Substitutions in a nanobody designed against a bacterial MerR-type protein

The target was a bacterial HTH MerR-type domain-containing protein.

Target sequence: MAPNLTHRWAFIMKTTSEVVNEVGIPRQKLYYLEQKAFVKPETERRGEKTFRFYPDREVEKIRAIWKYLRQGFRYRAAYERALEELKQPRLL

Starting nanobody, numbered sequentially along the chain: QVQLQESGGGLVAAGGSLRLSCAASGNTFSRRPMGWYRQAPGKERELVASITSNGYTMYADSVKGRFTISRDNAKNTVYLAMASLKPEDTAVYYCAAFRFVRIGSGIYAEDSDAYWGQGTQVTVSS

Modelled complex:
Amino acid sequence: MAPNLTHRWAFIMKTTSEVVNEVGIPRQKLYYLEQKAFVKPETERRGEKTFRFYPDREVEKIRAIWKYLRQGFRYRAAYERALEELKQPRLL
Amino acid sequence: QVQLQESGGGLVAAGGSLRLSCAASGNTFSRRPMGWYRQAPGKERELVASITSNGYTMYADSVKGRFTISRDNAKNTVYLAMASLKPEDTAVYYCAAFRFVRIGSGIYAEDSDAYWGQGTQVTVSS
Repeated sequence: MAPNLTHRWAFIMKTTSEVVNEVGIPRQKLYYLEQKAFVKPETERRGEKTFRFYPDREVEKIRAIWKYLRQGFRYRAAYERALEELKQPRLL
Repeated sequence: QVQLQESGGGLVAAGGSLRLSCAASGNTFSRRPMGWYRQAPGKERELVASITSNGYTMYADSVKGRFTISRDNAKNTVYLAMASLKPEDTAVYYCAAFRFVRIGSGIYAEDSDAYWGQGTQVTVSS
């Protein structure tokens, strides 16, 4: 986190496109992780569209899940291994 | 109209505890980071604690280990459990629902256009 931008912000976020580009996960697989509640972005409606925003810790989880998926693990197993690797509790 | 309502403030002796609540209505709360700010007389409003919709938390250094932010998404409510209170914690406490703002190459959950509650007074007597 970078809290010193005038102390006006609480979390640094990435968009779906930024996550896809930086992590290398296919967009459709990222949406599937969300559908399964393995990944839970923040959202904001702007006009007619709803935008997704991923805090850094969620991006770390996505990266770990993708690593295990590429090793051939099924989605649930990849998710569980990612949580263990990062020592993250199951989120809300 | 107001979409956030704080409660639970009051007068408490130093070393005591209080639990603040903030009830949100409609889409103000859903999938959105929430926070608690405070403002003491003559001072600027400052971030005390924040929480993402999925439970990631941040705390100001001055309250780490003493305050706990939590949320109940089913009830659209965020809480601030305050323990080991000090006179310097005396302030009006505000609940906030963050908006997301692009600043340069980064995107931030940021308070300049946040939704705000009306505040609840916490007074810690010495």

All structures and outcomes described here were computed, and none was measured in an experiment.

The first variant carried Pro33→Met in CDR1 and scored far below the starting design, which remained the reference. Proline had packed against the target's Phe11 and Glu42. Methionine kept the Phe11 contact but met Glu42 through a backbone hydrogen bond instead, and the binder's Phe98 and Ala109 lost contact with target Ala10. The longer, flexible side chain may have fitted poorly where the compact ring had sat.

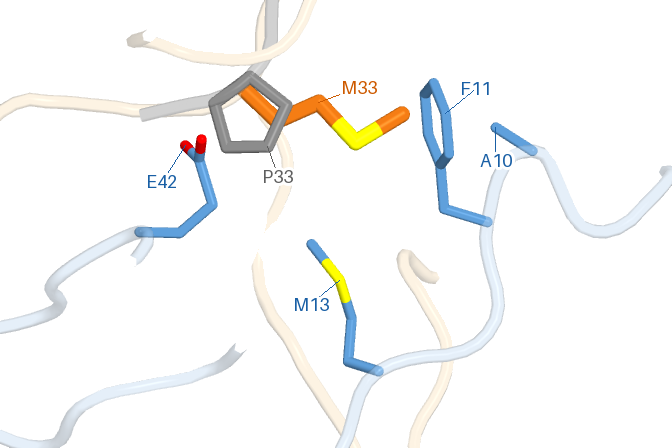
Pro33→Met is shown near Ala10, Phe11, Met13 and Glu42, with the old side chain gray, the new one orange and target residues blue. These views use one predicted model apiece and draw its polar contacts as dashes; some don't hold up in repeat predictions, and the text doesn't count them.

With Asp111→Ser in CDR3, computed binding went up, and this variant became the reference. Aspartate had rested against the target's Arg8 and shared a backbone hydrogen bond with it, without forming a salt bridge. Serine kept that bond and replaced the packing with a side-chain hydrogen bond to the Arg8 backbone. A small hydroxyl group apparently served better here than an unpaired charge.

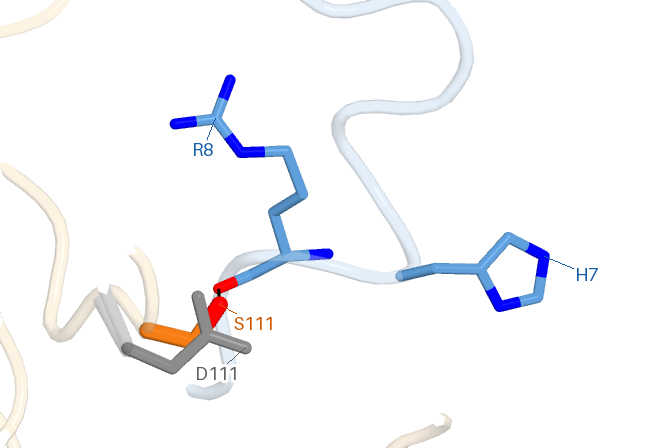
Asp111→Ser is shown beside the target's His7 and Arg8.

Arg31→Ser in CDR1, together with Arg99→Tyr in CDR3, was predicted to impair binding, and neither was kept. Ser31 preserved the backbone pairing and packing with target Thr43 but lacked arginine's hydrogen bond to the backbone of target Pro41. Position 99 only grazed target Glu44 with either side chain, while binder residues 110 and 111 lost contacts with Arg8. The missing Pro41 bond was a plausible cause, although the substitutions were not separated.

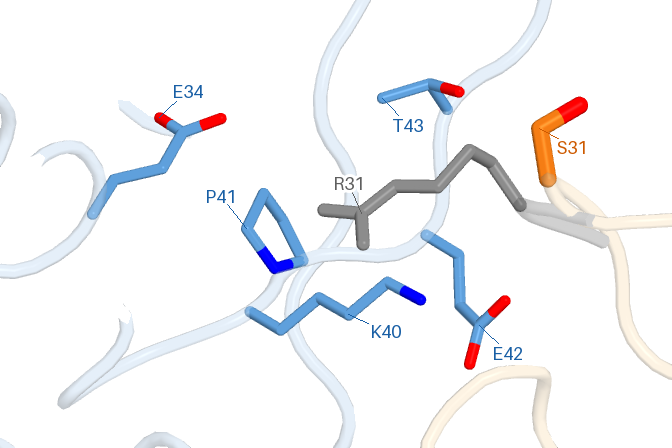
Arg31→Ser is shown with the target's Glu34, Lys40, Pro41, Glu42 and Thr43.

The modelled interface improved with Phe29→Ser in CDR1 and Ser112→Leu in CDR3, and both were carried into the new reference. Phe29 had made no lasting target contact, whereas serine lightly touched target Thr43 and Arg45. Leu112 packed against target Arg8, which serine had only brushed, and the binder's framework gained contacts with target Pro3, Asn4 and Leu5. Leucine can lie along the hydrocarbon part of an arginine, but the gain could have come from either substitution.

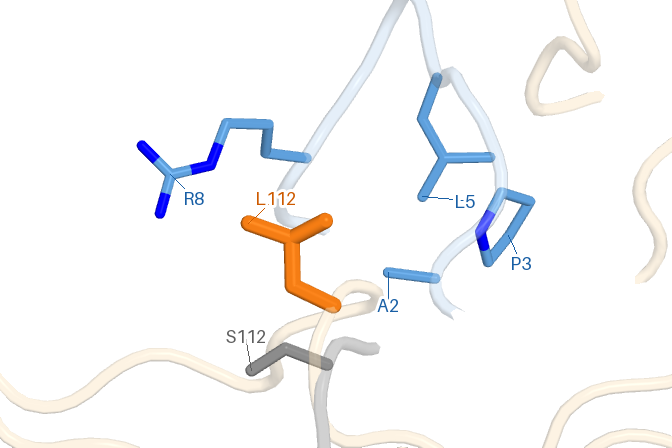
Ser112→Leu is shown near the target's Ala2, Pro3, Leu5 and Arg8.

A variant combining Pro33→Gln with Ile107→Tyr in CDR3 scored far below the reference and was dropped. Gln33 still lay against target Phe11 but exchanged its packing on Glu42 for a backbone hydrogen bond. Ile107 had paired with the backbone of target Met13 and packed on Met13 and Phe53, whereas tyrosine made only glancing contact with Ile12 and Met13. The new framework contacts also disappeared. This variant alone could not show which substitution mattered.

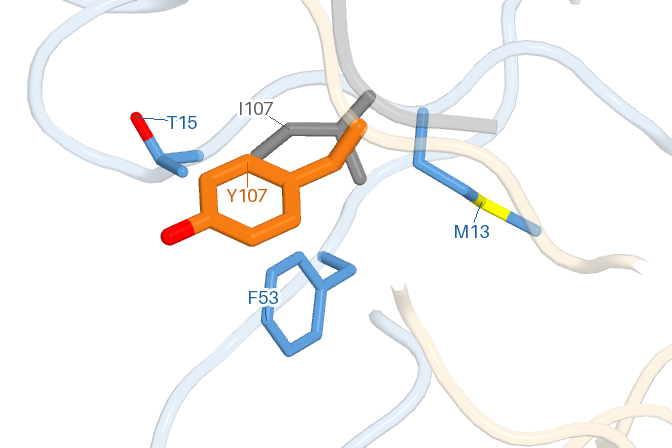
Ile107→Tyr is shown with the target's Met13, Thr15 and Phe53.

Ile107→Thr left computed binding about level, so the reference kept isoleucine. Like tyrosine, threonine lost the backbone bond to target Met13 and the packing on Met13 and Phe53, retaining only a light touch on Ile12 and Met13. That so much could go at little cost suggested these contacts were dispensable, and cast suspicion on position 33 in the preceding variant.

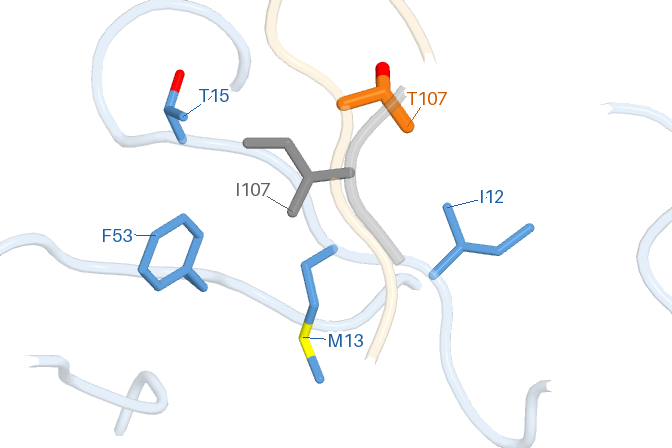
Ile107→Thr is shown among the target's Ile12, Met13, Thr15 and Phe53.

On its own, Pro33→Gln sent computed binding sharply down and was discarded. Glutamine gave up proline's packing on target Phe11 and Glu42 and hydrogen-bonded to Glu44 instead. The nanobody shifted on the target, and its Arg31 lost bonds to the backbones of Pro41 and Thr43. This substitution was therefore enough to cause a large drop, perhaps because proline's rigid ring held CDR1 in register with the target strand.

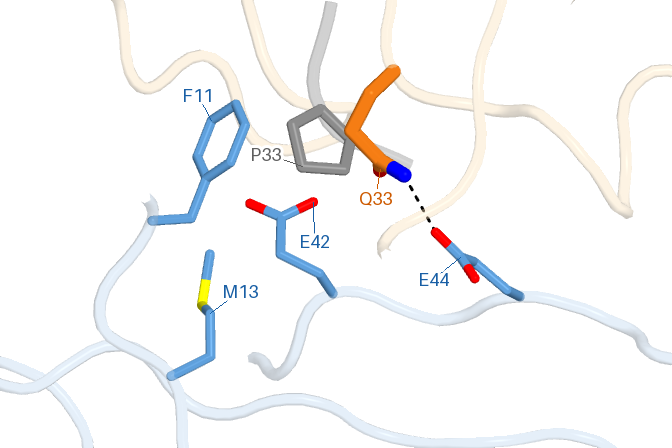
Pro33→Gln is shown with the target's Phe11, Met13, Glu42 and Glu44.

The modelled interface deteriorated greatly with Ser30→Asn in CDR1 and Thr52→Ala in CDR2, leaving the reference unchanged. Asn30 kept serine's hydrogen bond to the backbone of target Arg45 and added packing on Thr43 and Glu44. Ala52 still touched target Phe11 but no longer reached Pro55, as threonine had. Reduced packing at 52 or crowding at 30 might have been responsible, and the pair could not distinguish them.

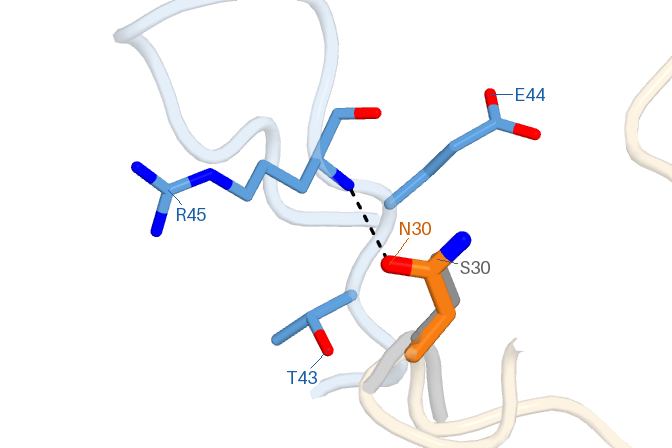
Ser30→Asn is shown beside the target's Thr43, Glu44 and Arg45.

Tyr56→Ile in CDR2, paired with Phe100→Pro in CDR3, scored far below the reference and was not retained. No reliable binding arrangement emerged, so the new contacts could not be read. Tyr56 had packed on target Pro55, Arg57, Glu58 and Leu91 and hydrogen-bonded to Glu58 and Gln88. Phe100 had covered target Met13, Glu42, Glu44 and Phe53. Removing both aromatic rings probably cost broad packing, and proline may also have distorted CDR3.

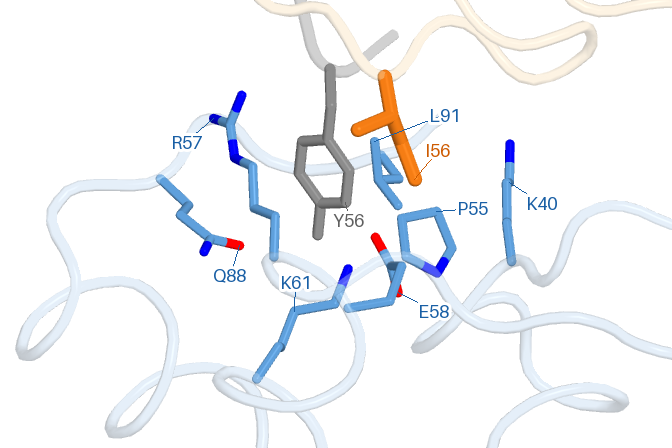
Tyr56→Ile is shown with the target's Lys40, Pro55, Arg57, Glu58, Lys61, Gln88 and Leu91.

Ser53→Thr in CDR2 was predicted to impair binding, and serine stayed. Both residues hydrogen-bonded to target Glu42 through backbone and side chain, and the binder's Tyr56 even gained packing on target Gln88. The contacts did not explain the decline, though threonine's extra methyl group may have been awkward in a close-fitting site.

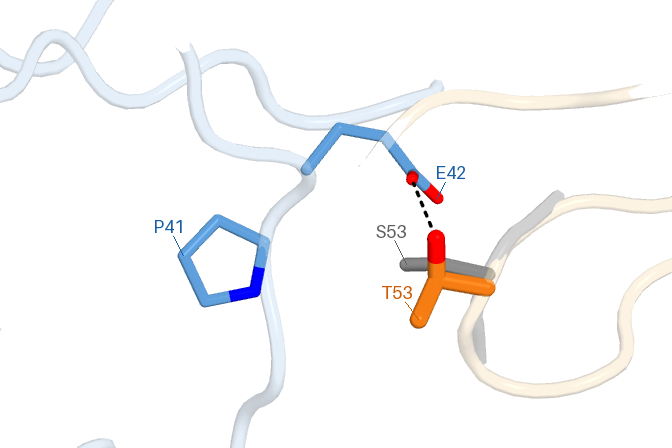
Ser53→Thr is shown next to the target's Pro41 and Glu42.

The variant with Glu110→Gly in CDR3 scored above the reference and replaced it. Glutamate had packed on target Arg8 and formed a salt bridge with it, while glycine only skimmed Arg8, Trp9 and Ala10. The framework contacts with the target's N-terminus were lost too, but the binder's Phe98 gained packing on Phe11, and Leu112 on Trp9. Glycine may have let the loop settle against these aromatic residues, outweighing a salt bridge, which often contributes little when exposed to water.

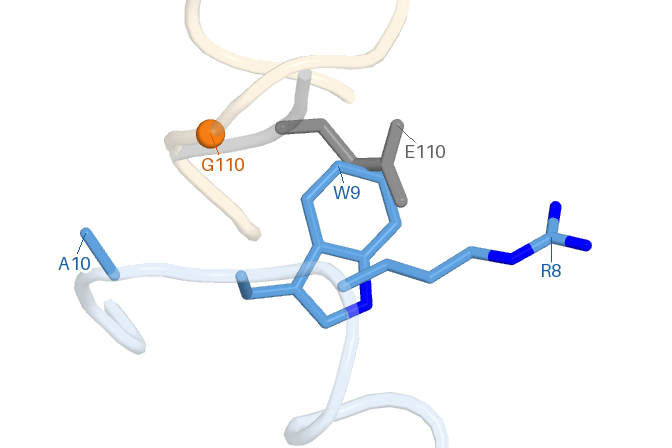
Glu110→Gly is shown with the target's Arg8, Trp9 and Ala10.

Computed binding went down with Ser29→Ile, which was set aside. Serine's faint contact with target Thr43 and Arg45 vanished, and the neighboring Ser30 and Arg31 lost hydrogen bonds to Arg45 and Thr43, respectively. Like the original phenylalanine, isoleucine found no stable partner on the target. Position 29 thus seemed to act indirectly, through the shape of CDR1.

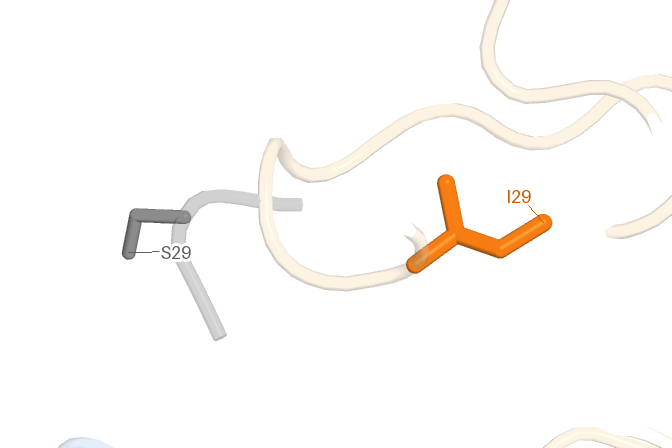
Ser29→Ile is shown with the old binder laid onto the new pose and no target residue close enough to draw.

Met58→Phe in CDR2 scored below the reference, so methionine was retained. It had packed against target Ala10 and Phe11, whereas phenylalanine made no persistent target contact. Both side chains are hydrophobic, but methionine's flexible chain could presumably follow a surface that a rigid ring could not.

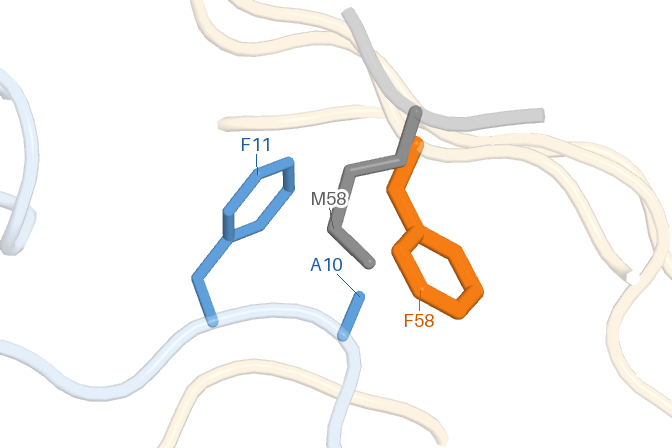
Met58→Phe is shown near the target's Ala10 and Phe11.

With Ala109→Trp in CDR3, the modelled interface deteriorated and the reference stood. Tryptophan preserved alanine's backbone pairing with target Ala10 and Phe11 and added packing on Phe11, Met13, Glu42 and Phe53. However, the binder's Met58, Phe98 and Phe100 lost contact with Ala10, Phe11 and Met13, respectively. The large ring appeared to compete for surface its neighbors already covered, and new polar contacts from Arg99 and Phe100 did not compensate.

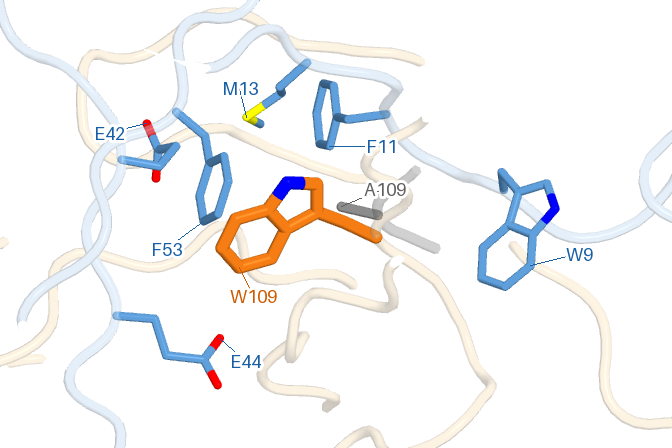
Ala109→Trp is shown among the target's Trp9, Phe11, Met13, Glu42, Glu44 and Phe53.

Pro33→Ala combined with Phe100→Ile was predicted to impair binding, and neither was adopted. Ala33 kept contact with target Phe11 but traded packing on Glu42 for a backbone hydrogen bond. Ile100 also lost packing on Glu42, while retaining Met13, Glu44 and Phe53 and gaining a backbone bond to Glu44. The salt bridge from binder Arg102 to target Glu18 broke. Either substitution could have contributed, though every variant lacking Pro33 had scored lower.

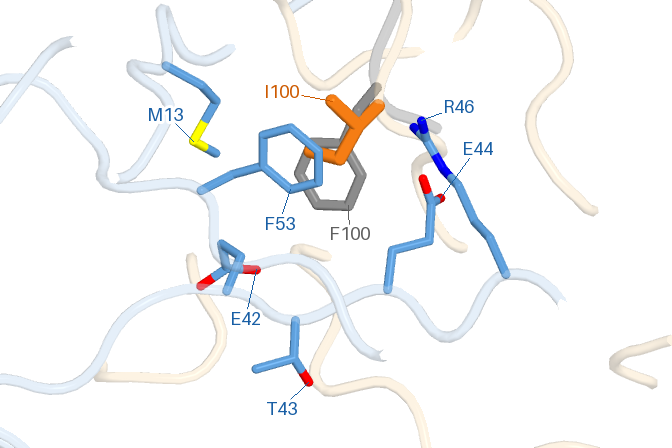
Phe100→Ile is shown with the target's Met13, Glu42, Thr43, Glu44, Arg46 and Phe53.

Ser53→Asn lowered computed binding steeply and was rejected. Asparagine kept the backbone bond to target Glu42 but lost serine's side-chain bond. The binder's Thr52 picked up contacts with Glu42, while Arg31 lost its hydrogen bonds to target Pro41 and Thr43. Together with the threonine variant, this suggested that the site called for a hydroxyl group with very little added bulk.

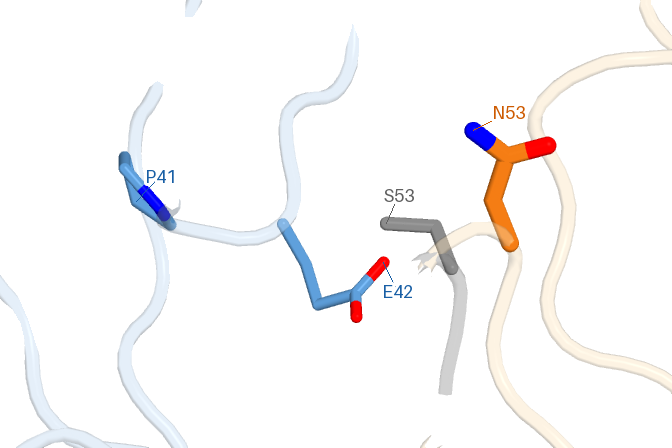
Ser53→Asn is shown beside the target's Pro41 and Glu42.

The best design carried Phe29→Ser, Glu110→Gly, Asp111→Ser and Ser112→Leu. It scored far above the starting nanobody, and its interface was predicted with confidence, although Ser111 no longer made a steady target contact.

Its sequence was: QVQLQESGGGLVAAGGSLRLSCAASGNTSSRRPMGWYRQAPGKERELVASITSNGYTMYADSVKGRFTISRDNAKNTVYLAMASLKPEDTAVYYCAAFRFVRIGSGIYAGSLDAYWGQGTQVTVSS

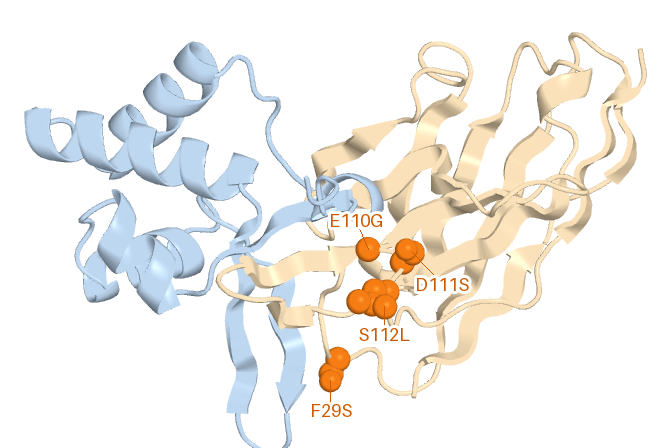
The whole final complex is shown with the target pale blue, the binder pale orange and the side chains that differ from the start as orange spheres.

Overall, the predictions favored a binder that paired its backbone with the target strands at Ala10–Phe11 and Thr43 and fitted closely around Phe11 and Glu42. On the binder, that meant proline at 33, serine at 53, flexible methionine at 58 and small alanine at 109, with serine preferred to isoleucine at 29. Arg31, Thr52, Tyr56 and Phe100 supplied hydrogen bonds or broad packing and looked worth keeping, although each was changed only alongside another residue. Near target Arg8 and Trp9, the predictions preferred glycine at 110 and serine at 111 to acidic residues, with leucine packing from 112, while position 107 tolerated threonine. They disfavored replacing Pro33, enlarging residues 53 or 109, putting a rigid ring at 58, and adding contacts that displaced those already in place.